Client: The target is a RanBP2-type domain-containing protein from Fusarium, possibly just one domain: MATTTTVVRKDHKKWKCNKNISGRLCGTVTSMSNIYCDKCDNRRQTDDEALASDESSIGRMYHLDTSLTEHWEYTSPEPL

The starting antibody Fv is: VH: EVQLQQSGVELVRAGSSVKMSCKASGYTITNYLMNWVKQRPGQGLEWIGYNPRRGREPTYNEKFKGKTTLTVDKSSNTAYMQLRSLTSEDSAVYFCARQDREEDKGGMDYWGQGTTLTVSS VL: DIQMTQIPSSLSASLGDRVSISCRASQDIKYLLNWYQQKPDGTIKLLIYFASNLQSGVPSRFSGSGSGTDYSLTISNLEQEDIATYFCQQDWDKPYTFGGGTKLEIK

Predicted complex (target, then binder):
Amino acid sequence: MATTTTVVRKDHKKWKCNKNISGRLCGTVTSMSNIYCDKCDNRRQTDDEALASDESSIGRMYHLDTSLTEHWEYTSPEPL
Amino acid sequence: EVQLQQSGVELVRAGSSVKMSCKASGYTITNYLMNWVKQRPGQGLEWIGYNPRRGREPTYNEKFKGKTTLTVDKSSNTAYMQLRSLTSEDSAVYFCARQDREEDKGGMDYWGQGTTLTVSS
Amino acid sequence: DIQMTQIPSSLSASLGDRVSISCRASQDIKYLLNWYQQKPDGTIKLLIYFASNLQSGVPSRFSGSGSGTDYSLTISNLEQEDIATYFCQQDWDKPYTFGGGTKLEIK
Repeated sequence: MATTTTVVRKDHKKWKCNKNISGRLCGTVTSMSNIYCDKCDNRRQTDDEALASDESSIGRMYHLDTSLTEHWEYTSPEPL
Repeated sequence: EVQLQQSGVELVRAGSSVKMSCKASGYTITNYLMNWVKQRPGQGLEWIGYNPRRGREPTYNEKFKGKTTLTVDKSSNTAYMQLRSLTSEDSAVYFCARQDREEDKGGMDYWGQGTTLTVSS
Repeated sequence: DIQMTQIPSSLSASLGDRVSISCRASQDIKYLLNWYQQKPDGTIKLLIYFASNLQSGVPSRFSGSGSGTDYSLTISNLEQEDIATYFCQQDWDKPYTFGGGTKLEIK
């Protein structure tokens, strides 16, 4: 069951950069405390993957609005 | 006050190399991205690549990979672009342009005045 | 690479007019669209970032709008200093790509 929110879920610890660089996705994993990719230095943006601390996928950024508010879609249930 | 001061007009022979500079003042160059942009008359603007923050590897437009080397000298707060194996197609104005990474803003917020390169046969 | 198509390529208008410049991307760029002004002396400045955010120091008569593949720059109440060439640029993919430019003249 997917949920969308502007509130970062507690287990959302990392993100994966999906920036397309000449036909290739960056793929670098960065801590949520940093909005810029550790490799390519691009801002996290729509379609970047939400990851738990073990780097398992828990969702993605659904939308980055023009006020720079991030909207996350979580596709895994929150752990107890 | 942020300023980007580019090196002067270059007139060079085909087949040679040129290294042009972009000196930053008013901020620390390694804290921001430094883009390079080519403008030929009547052909608009082409992005060449950028130096990322903190001495990471540059990102290049694939069209310019064999042609271009982007470097930064932290001690002089200056970015450099080298073009090699020059041809008449390289004759253009070249801009450096800063891109913010401190205030979560977009776009290239400060531009140098441009360096005009003329390649003669 | 994402192609950016800018229309019109040139524009002639009167002082005080309201004009709009269109920029179309070859794919959805999710608001990652910037506008630049190049004055006749060749100097370039940022006007609008992230489709609709006005850069500090830019007059409020400039505005940006759009979504998906279709974006526009609007200049209200044209002034003599607005004589320039205007470029859009996408920031969704690398390489960054620019529109072909719109040259604005005052008649």

How does it sit?

Consultant: All structures and outcomes here are computed from models of the interface, not measured. Numbering is sequential along each chain. VH Leu33, Arg53, Arg56 and Arg101 surround target Asp41. VL CDR3 runs along the target's Lys19 to Ser22 loop, while VL Tyr31, Phe50 and Asn53 meet the patch around target Thr66.

Client: What about VH L33Y with R53N? Leu33 rests against target Asp41, and Arg53 forms a salt bridge to it.

Consultant: This candidate scores far below the start and has no reliable pose. Losing the charge pair or crowding Asp41 could be responsible.

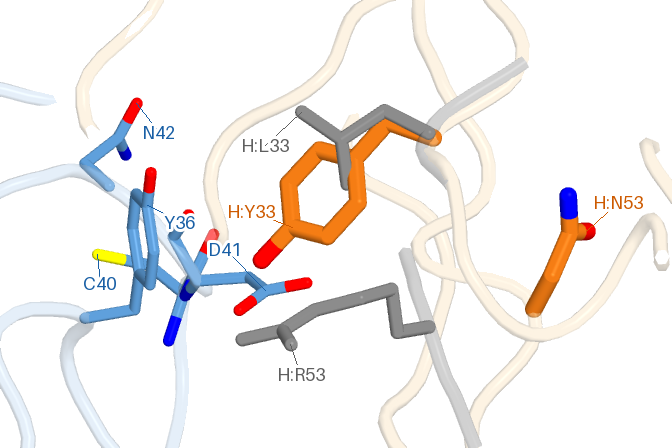
VH R53N and L33Y overlaid on the starting pose near target Asp41, with old side chains gray, new ones orange and target residues blue. Only one of the repeated predictions is pictured each time, with dashes for its possible hydrogen bonds; some don't hold up in repeat predictions, and the text doesn't count them.

Client: And VH Y50F with VL P95L? Tyr50 hydrogen-bonds to the target's Cys40 backbone, and Pro95 grazes target Ser22.

Consultant: Predicted affinity decreases sharply, and the placement is uncertain. Phenylalanine lacks the bonding hydroxyl, and replacing proline may reshape VL CDR3.

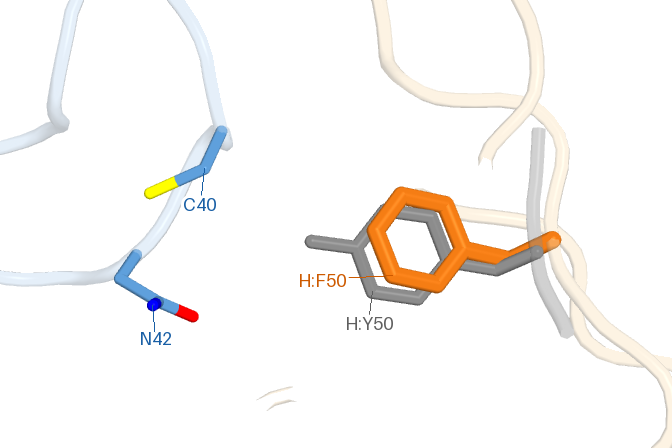
VH Y50F near target Cys40 and Asn42.

Client: What of VH D104N with VL K94Y? Asp104 contacts target Ile35 and salt-bridges Arg43. Lys94 touches target Ile21, bonds to Asn20, Ser22 and Asn42, and lies near Lys19.

Consultant: The modelled interface improves, making this the running best. Tyr94 keeps the backbone bonds to target Asn20 and Ser22 and lies against Lys19, Ile21 and Cys40, while Asn104 makes only glancing contacts. Relieving repulsion between the lysines may outweigh the lost salt bridge.

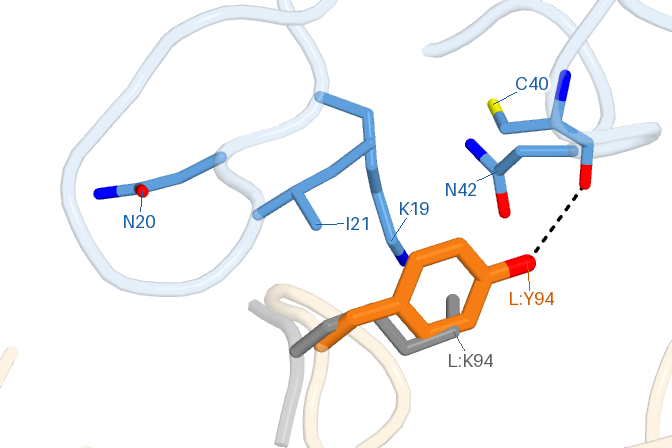
VL K94Y near target Lys19, Ile21 and Cys40.

Client: How about VL F50L with D93L? Phe50 covers target Leu64, Asp65, Thr66 and Leu68, and Asp93 touches target Asn20.

Consultant: It is a far poorer predicted binder than the running best, with no dependable pose. Leucine may cover less than the ring does, or suit polar Asn20 badly.

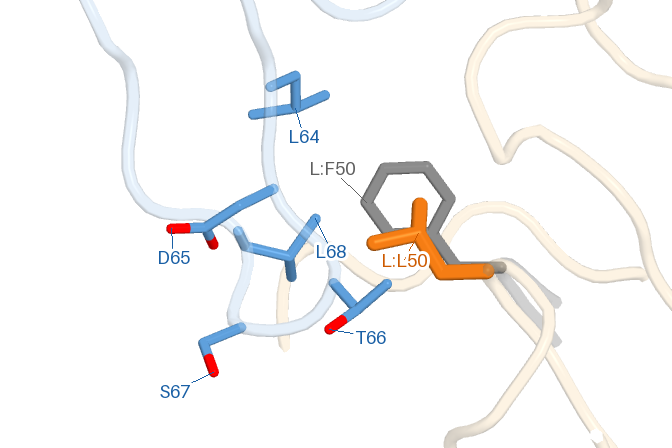
VL F50L beside target Leu64 to Leu68.

Client: And VL L32K with Y94F? Leu32 brushes target Gln45, while Tyr94 lines the target's Lys19 loop and touches Cys40.

Consultant: The candidate scores far below the running best and cannot be placed reliably. Lysine may be awkward to bury here, but the substitutions aren't separated.

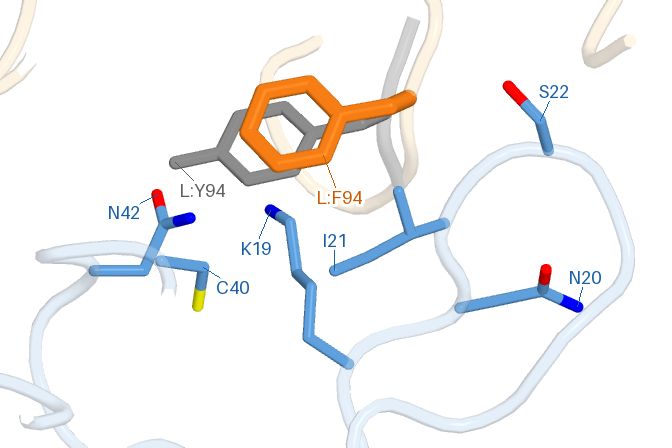
VL Y94F near target Lys19, Ile21 and Asn42.

Client: What about VH E103L with K105Y? Glu103 has no consistent target contact, and Lys105 just reaches target Leu68.

Consultant: Predicted affinity decreases greatly, leaving no trustworthy pose. Those sparse contacts don't explain it; the charged pair might support VH CDR3's shape.

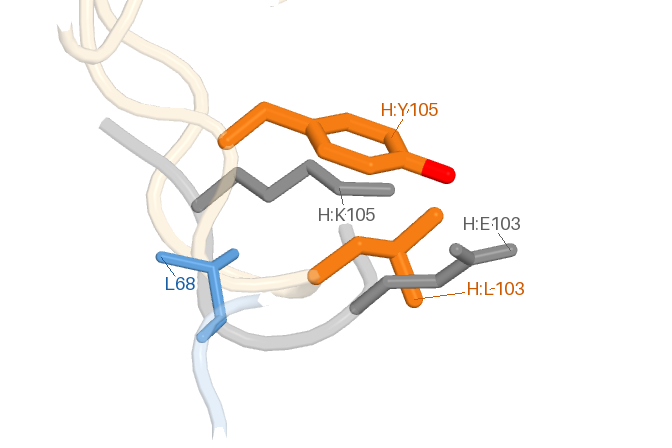
VH K105Y and E103L with target Leu68.

Client: And VL L33V with Y96L? This Leu33 makes no lasting target contact, and Tyr96 skims target Lys19.

Consultant: That is a better predicted binder, so both carry forward. Neither new residue steadily touches the target. VH Asn104 gains a hydrogen bond to target Arg43, while VH Arg53 loses packing against target Asp41 and VH Arg101 a bond to target Tyr36. Any benefit is probably indirect.

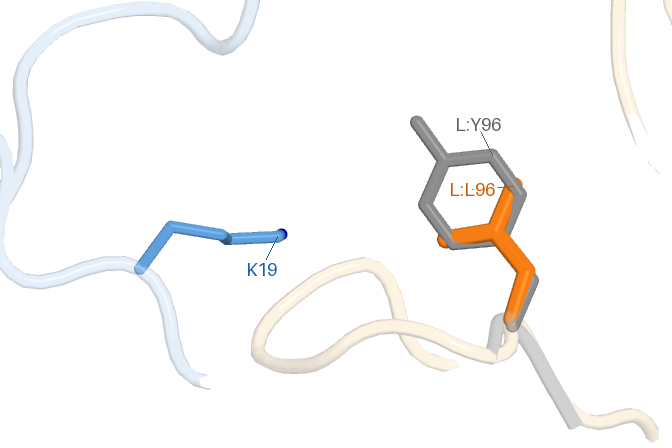
VL Y96L near target Lys19.

Client: How does VH R56Y with VL D91I fare? Arg56 salt-bridges target Asp38 and Asp41 and bonds to the Cys37 and Asp38 backbones. Asp91 holds target Lys19 by a salt bridge and a backbone bond.

Consultant: The modelled interface deteriorates severely. Tyr56 merely rests against target Asp38, Lys39 and Asp41, and Ile91 keeps only the backbone bond. Despite some gains elsewhere, losing complementary charges on both chains is the likely cost.

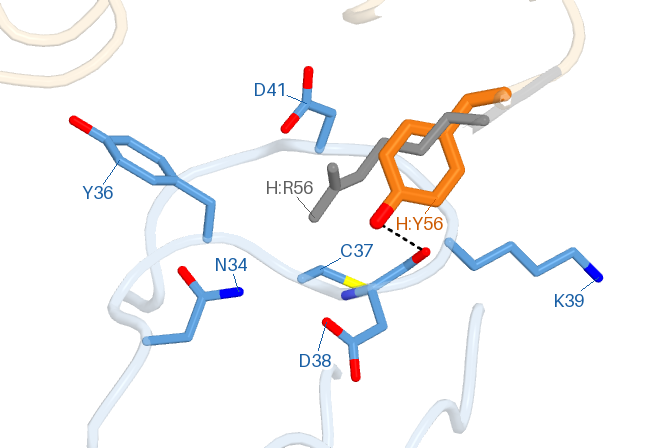
VH R56Y near target Asp38, Lys39 and Asp41.

Client: What of VH Q99E with D100N? Gln99 has no stable target contact, and Asp100 lightly touches target Tyr36.

Consultant: This scores above the running best and replaces it. Neither new residue holds the target, but packing against target Asp41 shifts from VH Arg56 and Arg101 to VH Pro52 and Arg53, which also gains a backbone bond there. The loops may settle more favorably.

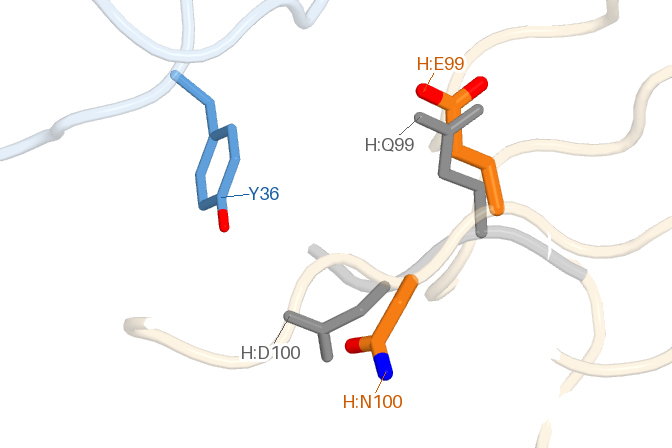
VH D100N and Q99E near target Tyr36.

Client: And VL D93N with Y94F? Asp93 touches target Asn20, and Tyr94, along the same loop, now also hydrogen-bonds to target Asn42.

Consultant: Predicted affinity is essentially unchanged, so the running best stays. Asn93 still touches Asn20. Phe94 keeps the loop contacts but loses Asn42, and VL Trp92 gains a backbone bond to target Gln45. The hydroxyl seems dispensable, unless opposing effects cancel.

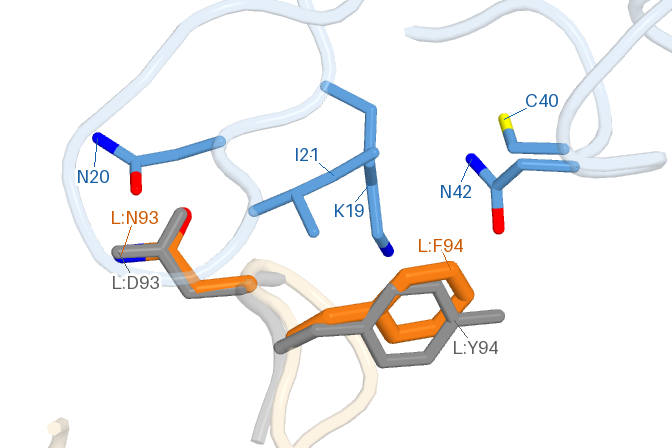
VL Y94F and D93N near target Asn20 and Asn42.

Client: What about VL Y31N with Y94E? Tyr31 lies against target His63 and Thr66, and Tyr94 against target Lys19, Ile21 and Asn42.

Consultant: It is a much poorer predicted binder. Asn31 retains only Thr66, Glu94 keeps most contacts, and VH loses some with target Asp41 while gaining another. Lost aromatic surface at either site may matter, even though glutamate's charge should suit Lys19.

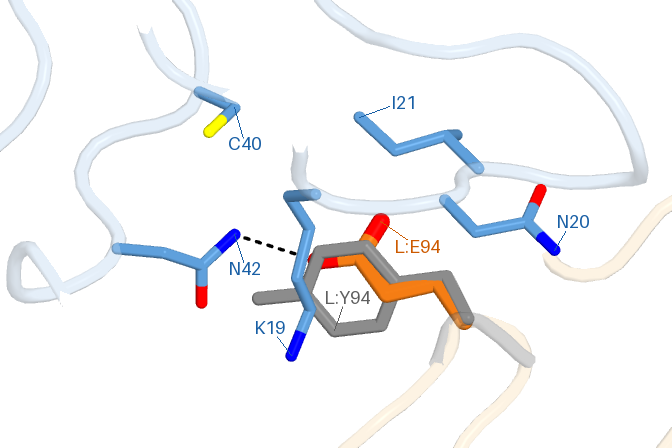
VL Y94E near target Lys19, Ile21 and Asn42.

Client: And VL F50Y with Y94F? Phe50 covers the target's Leu64 patch, and Tyr94 bonds to target Asn42.

Consultant: The candidate scores below the running best. Tyr50 keeps the packing and adds a bond to Leu64's backbone, while Phe94 again loses Asn42. Burying the new hydroxyl may cost more than its bond returns, though Y94F could contribute.

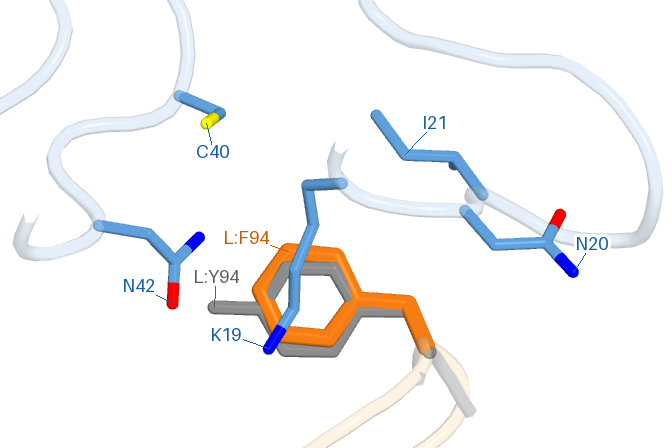
VL Y94F beside target Ile21 and Asn42.

Client: How about VH L33V with VL D93N? Leu33 contacts target Asp41, and Asp93 target Asn20.

Consultant: Predicted affinity increases, and both substitutions join the running best. Each keeps the same partner, so contacts don't explain the gain. Valine may fit better, or neutral asparagine may be easier to bury.

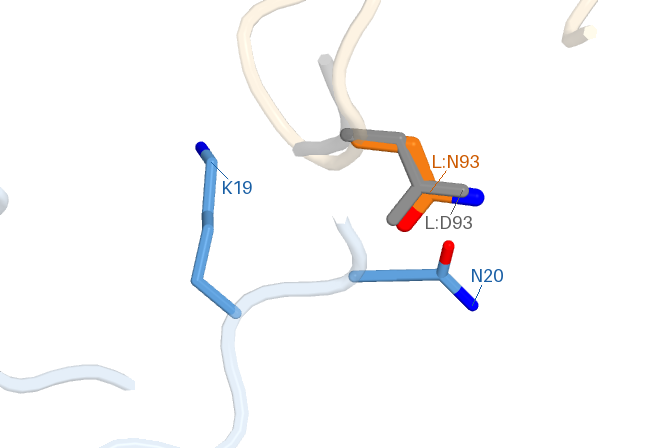
VL D93N near target Lys19 and Asn20.

Client: And VL W92S with N93S? Trp92 lies over target Gln45 and Thr46 and makes a backbone bond to Lys19. Asn93 touches target Asn20.

Consultant: The modelled interface deteriorates. Ser93 keeps Asn20, but Ser92 only grazes the target. A new salt bridge from VL Lys30 to target Asp47 apparently cannot replace the broad ring.

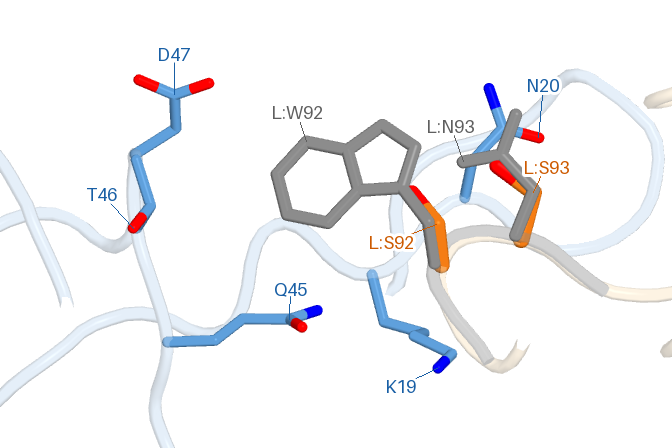
VL W92S and N93S near target Asn20, Gln45 and Thr46.

Client: What of VL F50G with Y94W? Phe50 spans the target's Leu64 patch, and Tyr94 meets its Lys19 loop and Asn42.

Consultant: Predicted affinity decreases steeply. Gly50 scarcely reaches target Thr66. Trp94 adds contact with target Cys40 but loses the Asn42 hydrogen bond. Uncovering the patch is the likelier cause, though tryptophan's bulk may also hurt.

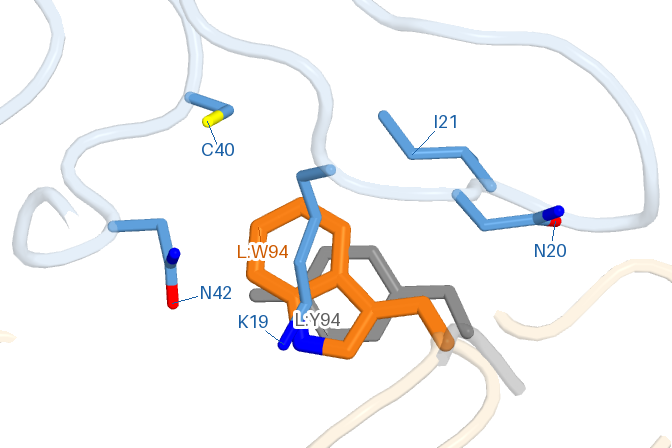
VL Y94W near target Lys19, Cys40 and Asn42.

Client: Which design is best overall?

Consultant: It carries VH L33V, Q99E, D100N and D104N with VL L33V, D93N, K94Y and Y96L. It is a far better predicted binder than the start, with a confidently modelled interface: VH: EVQLQQSGVELVRAGSSVKMSCKASGYTITNYVMNWVKQRPGQGLEWIGYNPRRGREPTYNEKFKGKTTLTVDKSSNTAYMQLRSLTSEDSAVYFCARENREENKGGMDYWGQGTTLTVSS VL: DIQMTQIPSSLSASLGDRVSISCRASQDIKYLVNWYQQKPDGTIKLLIYFASNLQSGVPSRFSGSGSGTDYSLTISNLEQEDIATYFCQQDWNYPLTFGGGTKLEIK

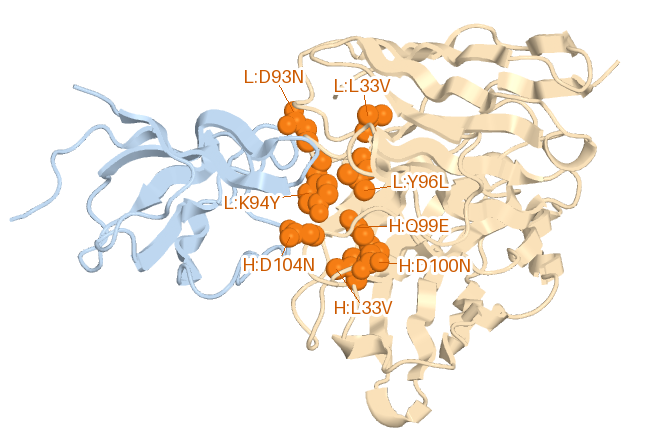
The whole final complex, with the target pale blue, the binder pale orange and side chains differing from the start as orange spheres.

Client: So what does this target want?

Consultant: The predictions favor complementary charges: VH Arg53 and Arg56 at the target's acidic Asp38 and Asp41 loop, and VL Asp91 at target Lys19. Nearby, they favor a compact aliphatic VH residue 33 and VH Tyr50 bonding to target Cys40. On VL, they favor aromatic coverage: Phe50 and Tyr31 around target Thr66, Trp92 over target Gln45 and Thr46, and tyrosine or perhaps phenylalanine at 94, beside a polar residue 93.

Because substitutions come in pairs, each preference is an inference. The predictions argue against shrinking those rings, removing those salt bridges, placing positive charge beside target Lys19, or assuming that VH CDR3 residues with little contact can freely turn hydrophobic.